# Annotated walk-through: a three-helix minibinder on a winged helix-turn-helix regulator

An arginine on one helix of the target drew a crowd: in the starting design, three binder side chains from a single helix converged on it. The target was a winged helix-turn-helix transcriptional regulator from Paenibacillus, and the binder was an 83-residue minibinder. Nobody measured binding here; poses and effects alike came out of a structure prediction model.

Target sequence: MHSPEDSIHSRSGPAYGASLDDSIGFLLGAAYRKVSLTLLQQLRDWDITPEQWAMLARICERGGRIQRELGELTGKDKPTTTRILELLEAKGLIVKRADPKDRRSQRIYATEQGERLLAETTPVERAALDIGLGALLEEERAQLRALLQRIVKPRQEGSNDGR

Starting binder sequence: MSKKERKKLSRELEDEAVKALLNDDDETFLKLLVEQYKVVLEGGKDDPEWKHRADELYVILRLSAPDSDHDELIEEVEKLRAQ

Here is the predicted structure of the unmutated complex.
């Protein structure tokens, strides 16, 4: 039988109770809904959704990625990636070109219109985050970003980036 | 409902839902987001862009009402998705 005082002495600071309001998992979901809905609202005048915007941003970072790479970079499964790319193509924001080395693969590039849209919407995305994260000071947002990046980035063993 | 009217209604519902969300009025937020979802889902029956928009809204809905006093609203959403 464990002493109740052992758990207090093994931690500095108050123990979180049974409240869901203190669960990091719940808090991440609640924060996501704020950010996502404000992004959706603020991007609508450019006729693009947050998921479409993120995909376009990855395409603009480096042309010539294939669909599997883009799915991995955006965290989307293959059917979802396919649908997003089809919507971006229908909007004239990307093109697909045959891979000279493998005609069954297509490489994906942003169009001039896609590049302009991303450039125009980068400050819009920042403004949407200001609305959704408005309770945080700029330095607190930088701290949050750094913490989230440690969660989602590959481990340090990926420092061999030539391969 | 015309495509233009649907777009206008969806935007109005979105504006009110964002306002409610930012004011910590979760009950009003959820009701408005469900209404927006219905409008967008109906448009998605023959428009892949609106189908995709419905899917993005659904993720937000799922994160907004886990096992809460709003079970009837979420059940309604799940019924509509299954159709």
């Amino acid at each position: 039988m464990h002493s109740p005082e052992d758990s207090i002495h093994s931690r500095s600071g108050p123990a979180y109770g049974a409240s869901l309001d203190d669960s990091i998992g719940f808090l991440l979901g609640a924060a996501y809904r704020k950010v996502s809905l404000t992004l959706l609202q603020q991007l609508r005048d450019w006729d693009i959704t947050p998921e479409q915007w993120a995909m376009l941003a990855r395409i603009c970072e480096r042309g010539g990625r294939i669909q599997r790479e883009l799915g991995e970079l955006t965290g989307k499964d293959k059917p979802t990636t396919t649908r997003i790319l089809e919507l971006l193509e229908a909007k004239g924001l990307i093109v697909k070109r045959a891979d000279p080395k493998d005609r069954r693969s297509q490489r994906i590039y942003a169009t001039e219109q896609g590049e302009r849209l991303l450039a125009e919407t980068t400050p819009v995305e920042r403004a949407a985050l200001d609305i959704g994260l408005g309770a945080l000071l700029e330095e607190e947002r930088a701290q949050l970003r750094a913490l989230l990046q440690r969660i989602v980035k590959p481990r340090q063993e990926g420092s061999n980036d030539g391969r | 409902m015309s495509k233009k009217e649907r777009k206008k209604l969806s935007r109005e519902l979105e504006d009110e839902a964002v306002k409610a969300l930012l004011n910590d009025d979760d009950e009003t937020f959820l009701k408005l987001l469900v209404e927006q979802y219905k409008v967008v889902l109906e448009g998605g029956k023959d428009d892949p862009e609106w189908k995709h928009r419905a899917d993005e809204l659904y993720v937000i809905l799922r994160l907004s009402a886990p096992d809460s006093d709003h079970d009837e609203l979420i059940e309604e959403v799940e019924k509509l998705r299954a159709q």

That arginine was the target's Arg44. In the starting model, the binder's Glu14 and Asp15 formed salt bridges with it, while Arg11 lay close by with the same charge. Further along helix 1, Val18 and Leu21 covered the target's Leu37, Gln41 and the region around Arg33 and Lys34. From the binder's helix 3, Glu49, His52, Arg53 and Glu56 worked around the target's loop at Asp47 to Thr49 and the residues just after it, while Leu57, Ile60 and Leu63 lay over a greasier stretch that included Tyr32, Leu37 and Leu40. Each design below was compared with the best one so far, called the baseline.

1. It was D67L that was evaluated, and the resulting binder was predicted to be a tighter binder of the target than the baseline. Position 67 sat in a loop after helix 3, and neither the old aspartate nor the new leucine held a steady contact with the target. The changes appeared elsewhere: the binder's Asp55 gained a salt bridge with the target's Arg83, and Leu63 gained a backbone hydrogen bond to Arg33, while Asp26 lost its salt bridge with Arg33. These mixed shifts did not clearly explain the gain. The swap was kept, so Leu67 became part of the baseline.

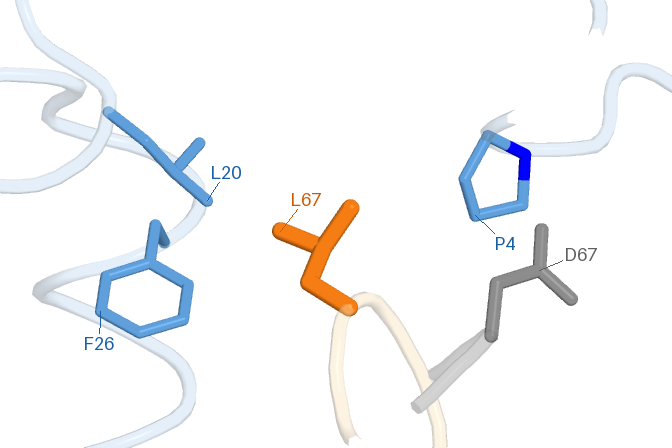
Close-up of D67L, with the old side chain in gray, the new one in orange, and the target's Pro4, Leu20 and Phe26 in blue. Here and below, any dashes link polar atoms that lie close in one sampled model; the text counts only contacts that most of the models share.

2. E49D was likely a wash. Residue 49, near the start of the binder's helix 3, had paired with the target's Lys91 and hydrogen-bonded to its Gln52. The shorter aspartate kept both interactions in the model. The neighboring His52 gave up its packing on the target's Thr49 but gained a hydrogen bond to Gln52. The likely reason for the even result is that the swap preserved the negative charge facing the lysine. The baseline kept Glu49.

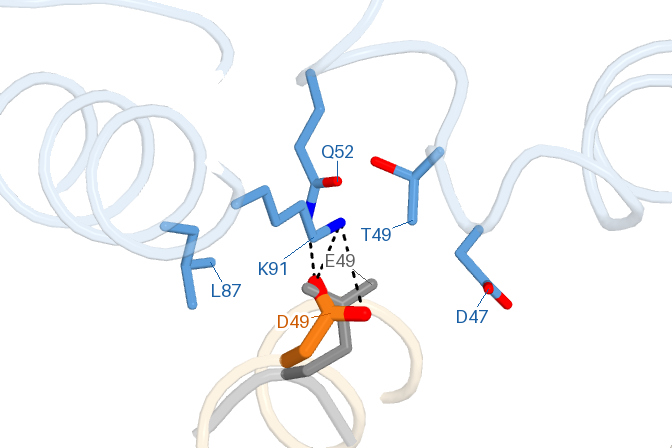
Close-up of E49D, with the target's Asp47, Thr49, Gln52, Leu87 and Lys91.

3. Of the two, the baseline and the variant carrying F29M, S64D and L67W, the better predicted binder of the target was the baseline. On helix 2, Met29 rested on the target's Arg33 and Leu37, just as Phe29 had. On helix 3, Asp64 formed a salt bridge with Arg33 where Ser64 had made only glancing contact, and both Asp64 and Trp67 reached the target's Phe26. Against that, the binder's Asp24 lost its salt bridge with Lys34, and Ile60 lost its contact with Leu37. The contacts did not settle why the sum came out lower, and the three swaps could not be separated. None was kept.

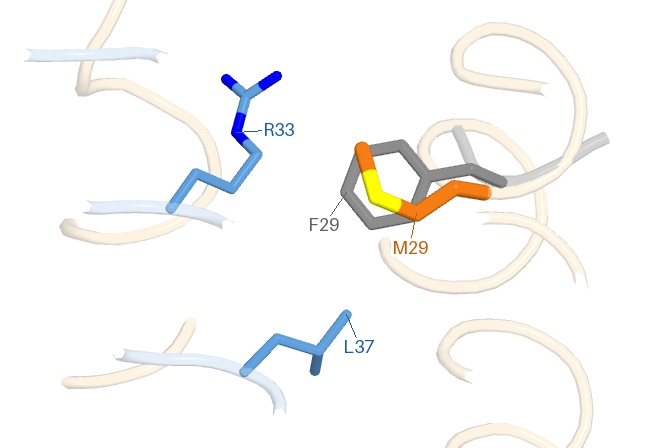
Close-up of F29M, with the target's Arg33 and Leu37.

4. I'd call L21W a loser for binding the target, and by a wide margin in the prediction. Leu21, in the middle of the binder's helix 1, had nestled against the target's Lys34 and Leu37. Trp21 still touched Lys34 but no longer Leu37, and the nearby Asp24 lost its salt bridge with Lys34. A plausible reading is that the much larger indole did not fit the space that leucine had filled. Leu21 stayed.

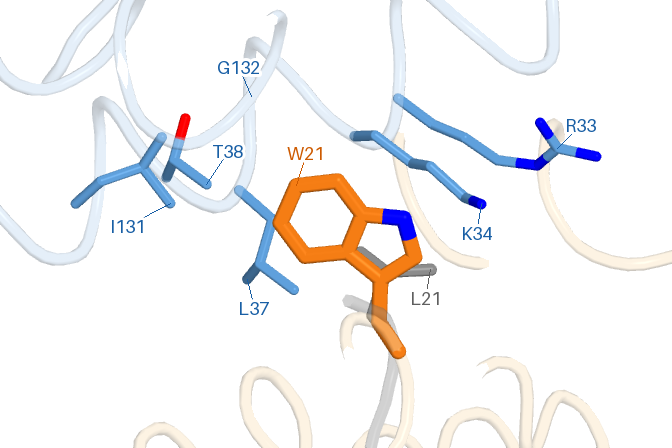
Close-up of L21W, with the target's Arg33, Lys34, Leu37, Thr38, Ile131 and Gly132.

5. Consequence of E12K, E14Y and K38A together: sharply weakened predicted binding. Glu14 had been one of the acids paired with the target's Arg44, and it also lay against Gln41. Residues 12 and 38, on helices 1 and 2, had no steady target contact. The model did not settle on a trustworthy placement for this variant, so its new contacts could not be read. Tyrosine carries no negative charge to offer Arg44, which may have contributed, but the swaps were not tested apart. The baseline was unchanged.

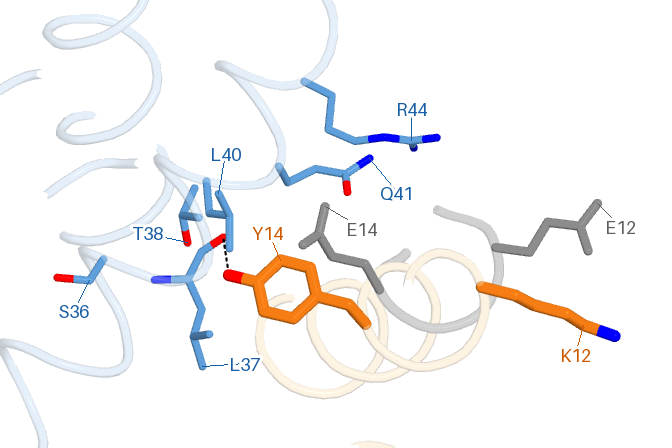
Close-up of E14Y and E12K, with the target's Ser36, Leu37, Thr38, Leu40, Gln41 and Arg44.

6. Benchmarked against the baseline, the R11N variant ranked equally for predicted binding. Arg11, on helix 1, had formed a salt bridge with the target's Asp45 and hydrogen bonds around Arg44, yet it also set one positive charge beside another. Asn11 gave up the salt bridge but still packed against Arg44 and hydrogen-bonded to it. Perhaps losing the attraction to Asp45 was offset by easing the repulsion from Arg44. Arg11 remained in the baseline.

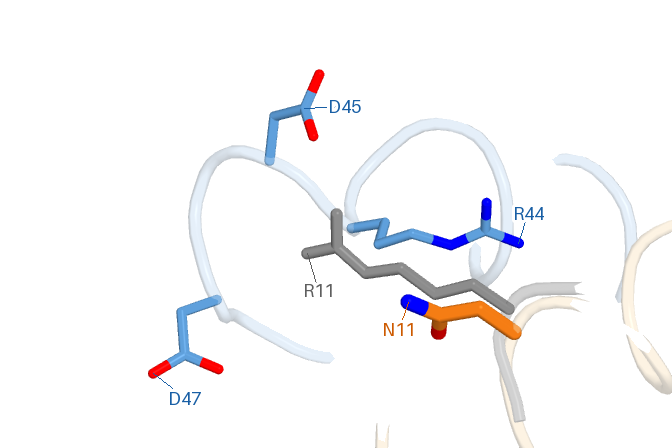
Close-up of R11N, with the target's Arg44, Asp45 and Asp47.

7. It was the trio K7R, V18Y and S64W that was evaluated, and the resulting binder was predicted to be a far looser binder of the target than the baseline. Val18, on helix 1, had fitted against the target's Leu37 and Gln41. Lys7 had formed a salt bridge with Asp47, and Ser64 had brushed Arg33. Again the predicted pose was too uncertain for the new contacts to be read. Two of the swaps added considerable bulk, a possible source of trouble, though nothing here isolated one from another. All three were dropped.

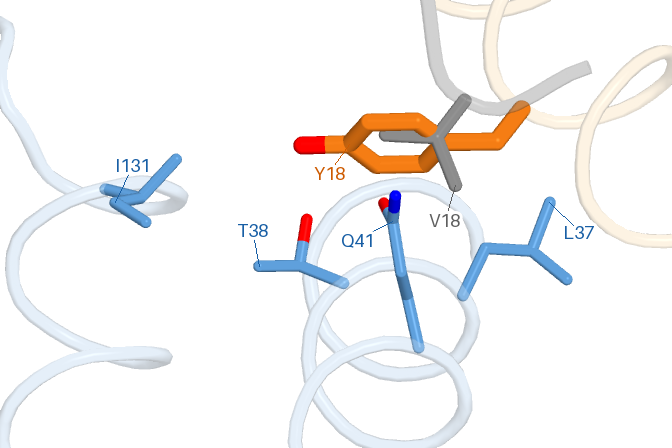
Close-up of V18Y, with the target's Leu37, Thr38, Gln41 and Ile131.

8. E56D was likely a severe setback. Glu56, on helix 3, had hydrogen-bonded to the target's Thr49, packed on Thr49 and Glu51, and hydrogen-bonded to the backbone of Glu51. Asp56 kept none of these; what remained was its negative charge near that of Glu51. Since the two side chains carry the same charge, the shorter reach of aspartate is the likeliest explanation. Glu56 stayed.

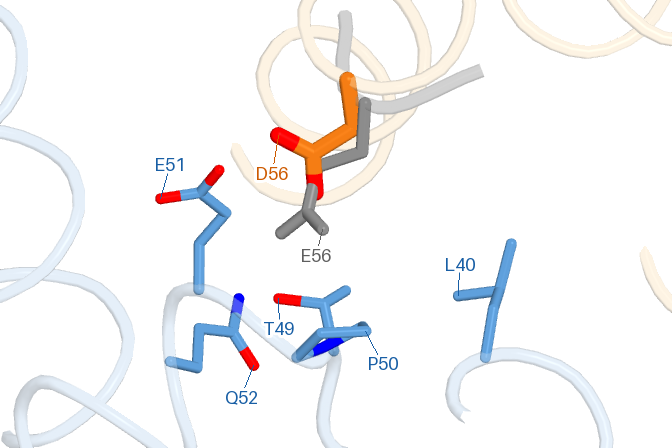
Close-up of E56D, with the target's Leu40, Thr49, Pro50, Glu51 and Gln52.

9. Of the two, the baseline and the L57V variant, the better predicted binder of the target was neither. Leu57, on helix 3, had packed on the target's Leu40, and the smaller Val57 only grazed it. Losing that much contact without a predicted penalty suggests that this spot contributed little. Leu57 was retained.

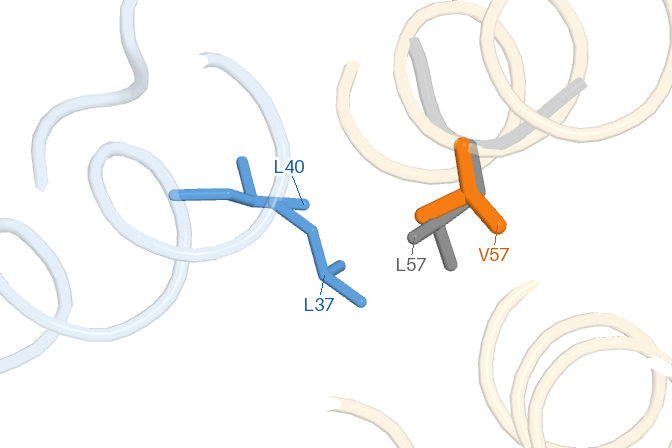
Close-up of L57V, with the target's Leu37 and Leu40.

10. I'd call R11N, F29L and H52Q, made together, a winner for binding the target, as far as the prediction goes. Asn11 kept a backbone hydrogen bond to the target's Arg44 and packed against it. Leu29 touched Arg33 and Leu37 more lightly than Phe29 had. On helix 3, Gln52 kept the hydrogen bond to Glu51, added one to Arg83, and still lay on Ile84 and Leu87, though it gave up His52's packing on Thr49. The binder's Asp26 also regained its salt bridge with Arg33. R11N alone had been neutral, so the gain probably depended on the other swaps or on the combination. All three joined Leu67 in the baseline.

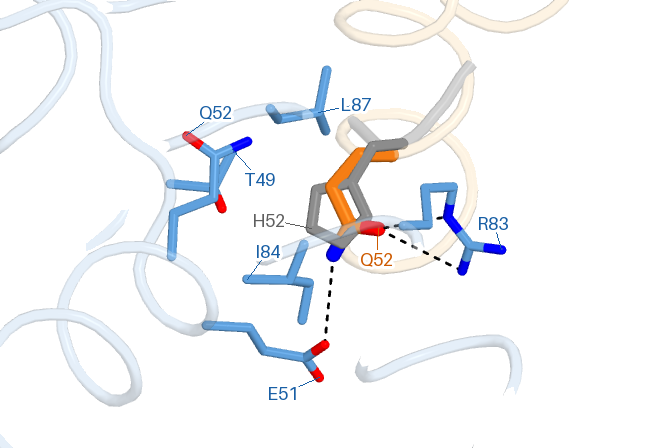
Close-up of H52Q, with the target's Thr49, Glu51, Gln52, Arg83, Ile84 and Leu87.

11. Consequence of D15E: weakened predicted binding. Asp15, on helix 1, had hydrogen-bonded to the target's Gln41 and formed a salt bridge with Arg44. Glu15 merely grazed Gln41, and the neighboring Glu14 lost its own salt bridge with Arg44. The charge was unchanged, so the extra length of glutamate was probably what disturbed this corner. Asp15 stayed.

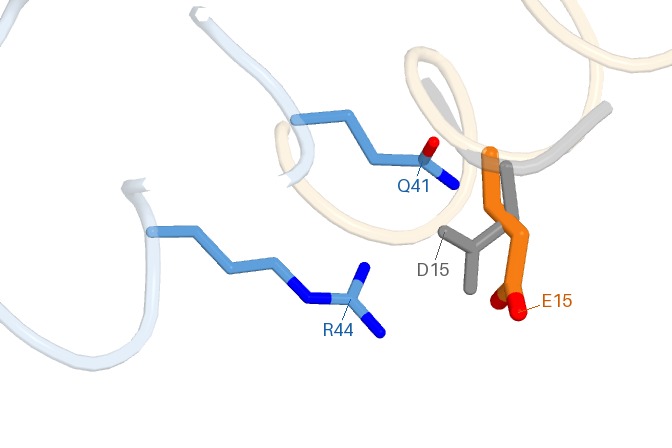
Close-up of D15E, with the target's Gln41 and Arg44.

12. Benchmarked against the baseline, the L57Y variant ranked equally for predicted binding. Tyr57 packed more fully on the target's Leu40 than Leu57 had. In exchange, the binder's Glu14 lost its contact with Leu40, and Gln52 lost its hydrogen bond to Arg83 and its packing on Ile84. The local gain may simply have been canceled by those losses. The baseline kept Leu57.

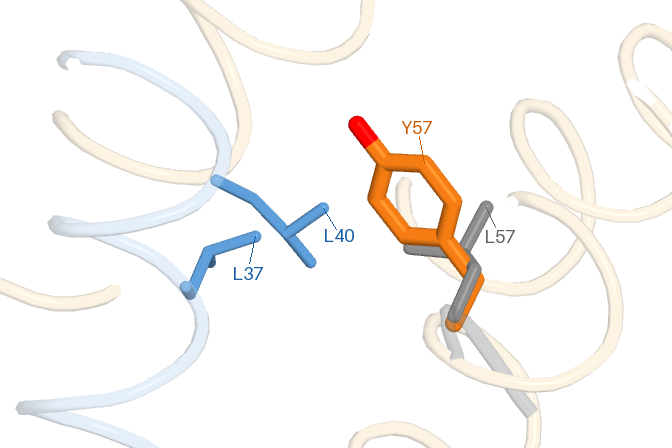
Close-up of L57Y, with the target's Leu37 and Leu40.

13. It was A17M, L21Q and R53P that were evaluated, and the resulting binder was predicted to be a far looser binder of the target than the baseline. Met17 packed on the target's Leu37, and Gln21 added hydrogen bonds to Arg33, Thr38 and the backbone of Lys34. Pro53, on helix 3, lost the salt bridge that Arg53 had formed with Asp47, while the binder's Val18 and Leu22 lost their contacts with Leu37 and Ile131. Proline fits poorly inside a helix, a plausible contributor, but the three swaps were never separated. None was kept.

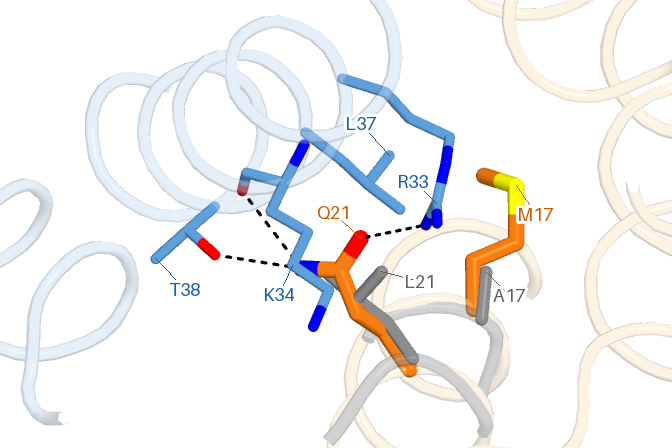
Close-up of L21Q and A17M, with the target's Arg33, Lys34, Leu37 and Thr38.

14. D15Q was likely a setback. Gln15 only skimmed the target's Gln41 and Arg44, losing both the hydrogen bond and the salt bridge of Asp15. As with D15E, Glu14 lost its salt bridge with Arg44. Glutamine is as long as glutamate but uncharged, so extra length is the inference that fits both variants, with the lost charge perhaps adding to it here. Asp15 stayed once more.

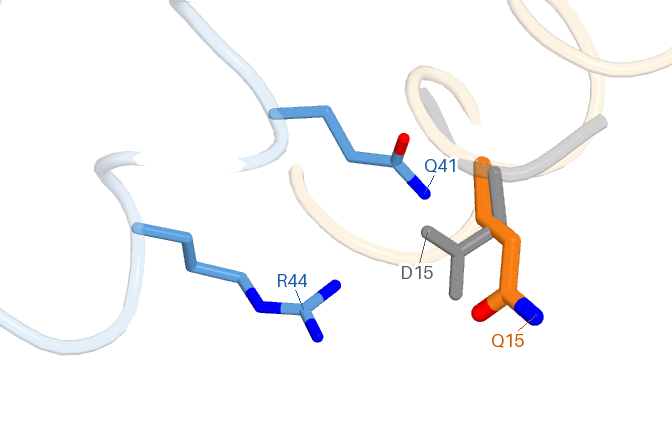
Close-up of D15Q, with the target's Gln41 and Arg44.

15. Of the two, the baseline and the I60W variant, the better predicted binder of the target was the baseline, by a wide margin. Ile60, on helix 3, had packed on the target's Ser36 and Leu37. Trp60 kept Leu37, added packing on Arg33, and hydrogen-bonded to Ser36 and the backbone of Arg33. Meanwhile, the binder's Asp26 lost its salt bridge with Arg33, and Leu63 lost its contact with Gly29. The tryptophan was probably too bulky for the site, displacing neighbors despite its own new contacts. Ile60 stayed.

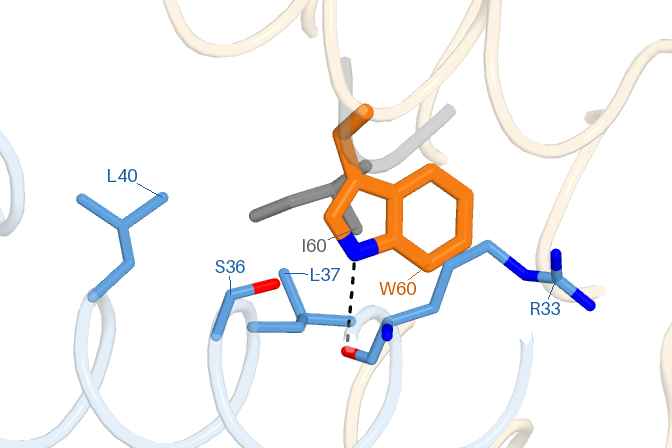
Close-up of I60W, with the target's Arg33, Ser36, Leu37 and Leu40.

The overall best was therefore design 10, carrying D67L, R11N, F29L and H52Q, and it was predicted to bind far better than the starting design.

Final binder sequence: MSKKERKKLSNELEDEAVKALLNDDDETLLKLLVEQYKVVLEGGKDDPEWKQRADELYVILRLSAPLSDHDELIEEVEKLRAQ

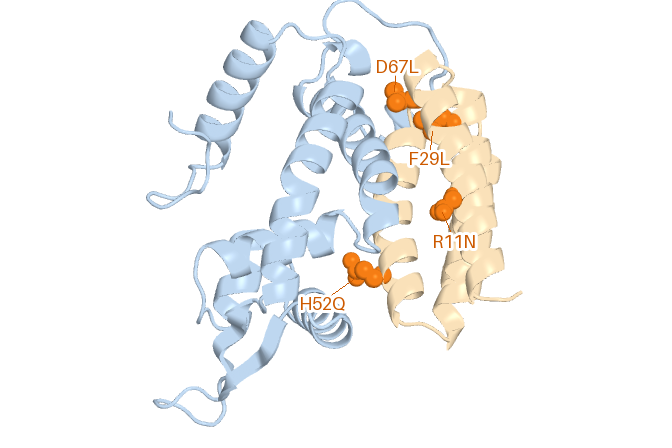
The whole final complex, with the target in pale blue, the binder in pale orange, and the side chains that differ from the start as orange spheres.

**What this target wants from a binder**

The predictions favored short, precisely placed acids beside the target's Arg44. Aspartate at binder position 15 was the clearest case, since both longer replacements were predicted to weaken binding. Glu14 shared that arginine, but its only replacement came within a failed set, so its importance is likely rather than shown. At position 56 the preference ran the other way: glutamate reached the target's Thr49 and Glu51, and aspartate did not.

Around the target's Leu37, the predictions favored medium-sized greasy side chains: leucine at 21 and isoleucine at 60. Tryptophan was costly at each, even when it made new contacts. Val18 probably belongs with them, though its replacement was never tested alone.

Some positions were forgiving. Residue 57 accepted leucine, valine or tyrosine, residue 49 accepted either acid, and residue 11 accepted arginine or asparagine. Leucine at 67 was favored over aspartate, for reasons the contacts left unclear. Leu29 and Gln52 arrived together, so their separate worth remains open.

What to avoid, then, is extra bulk against Leu37, a longer side chain at 15, and a shorter one at 56. Proline at 53 is also a poor bet, though it was tried only in company. Above all, a new contact was no guarantee of a better prediction when its neighbors lost theirs.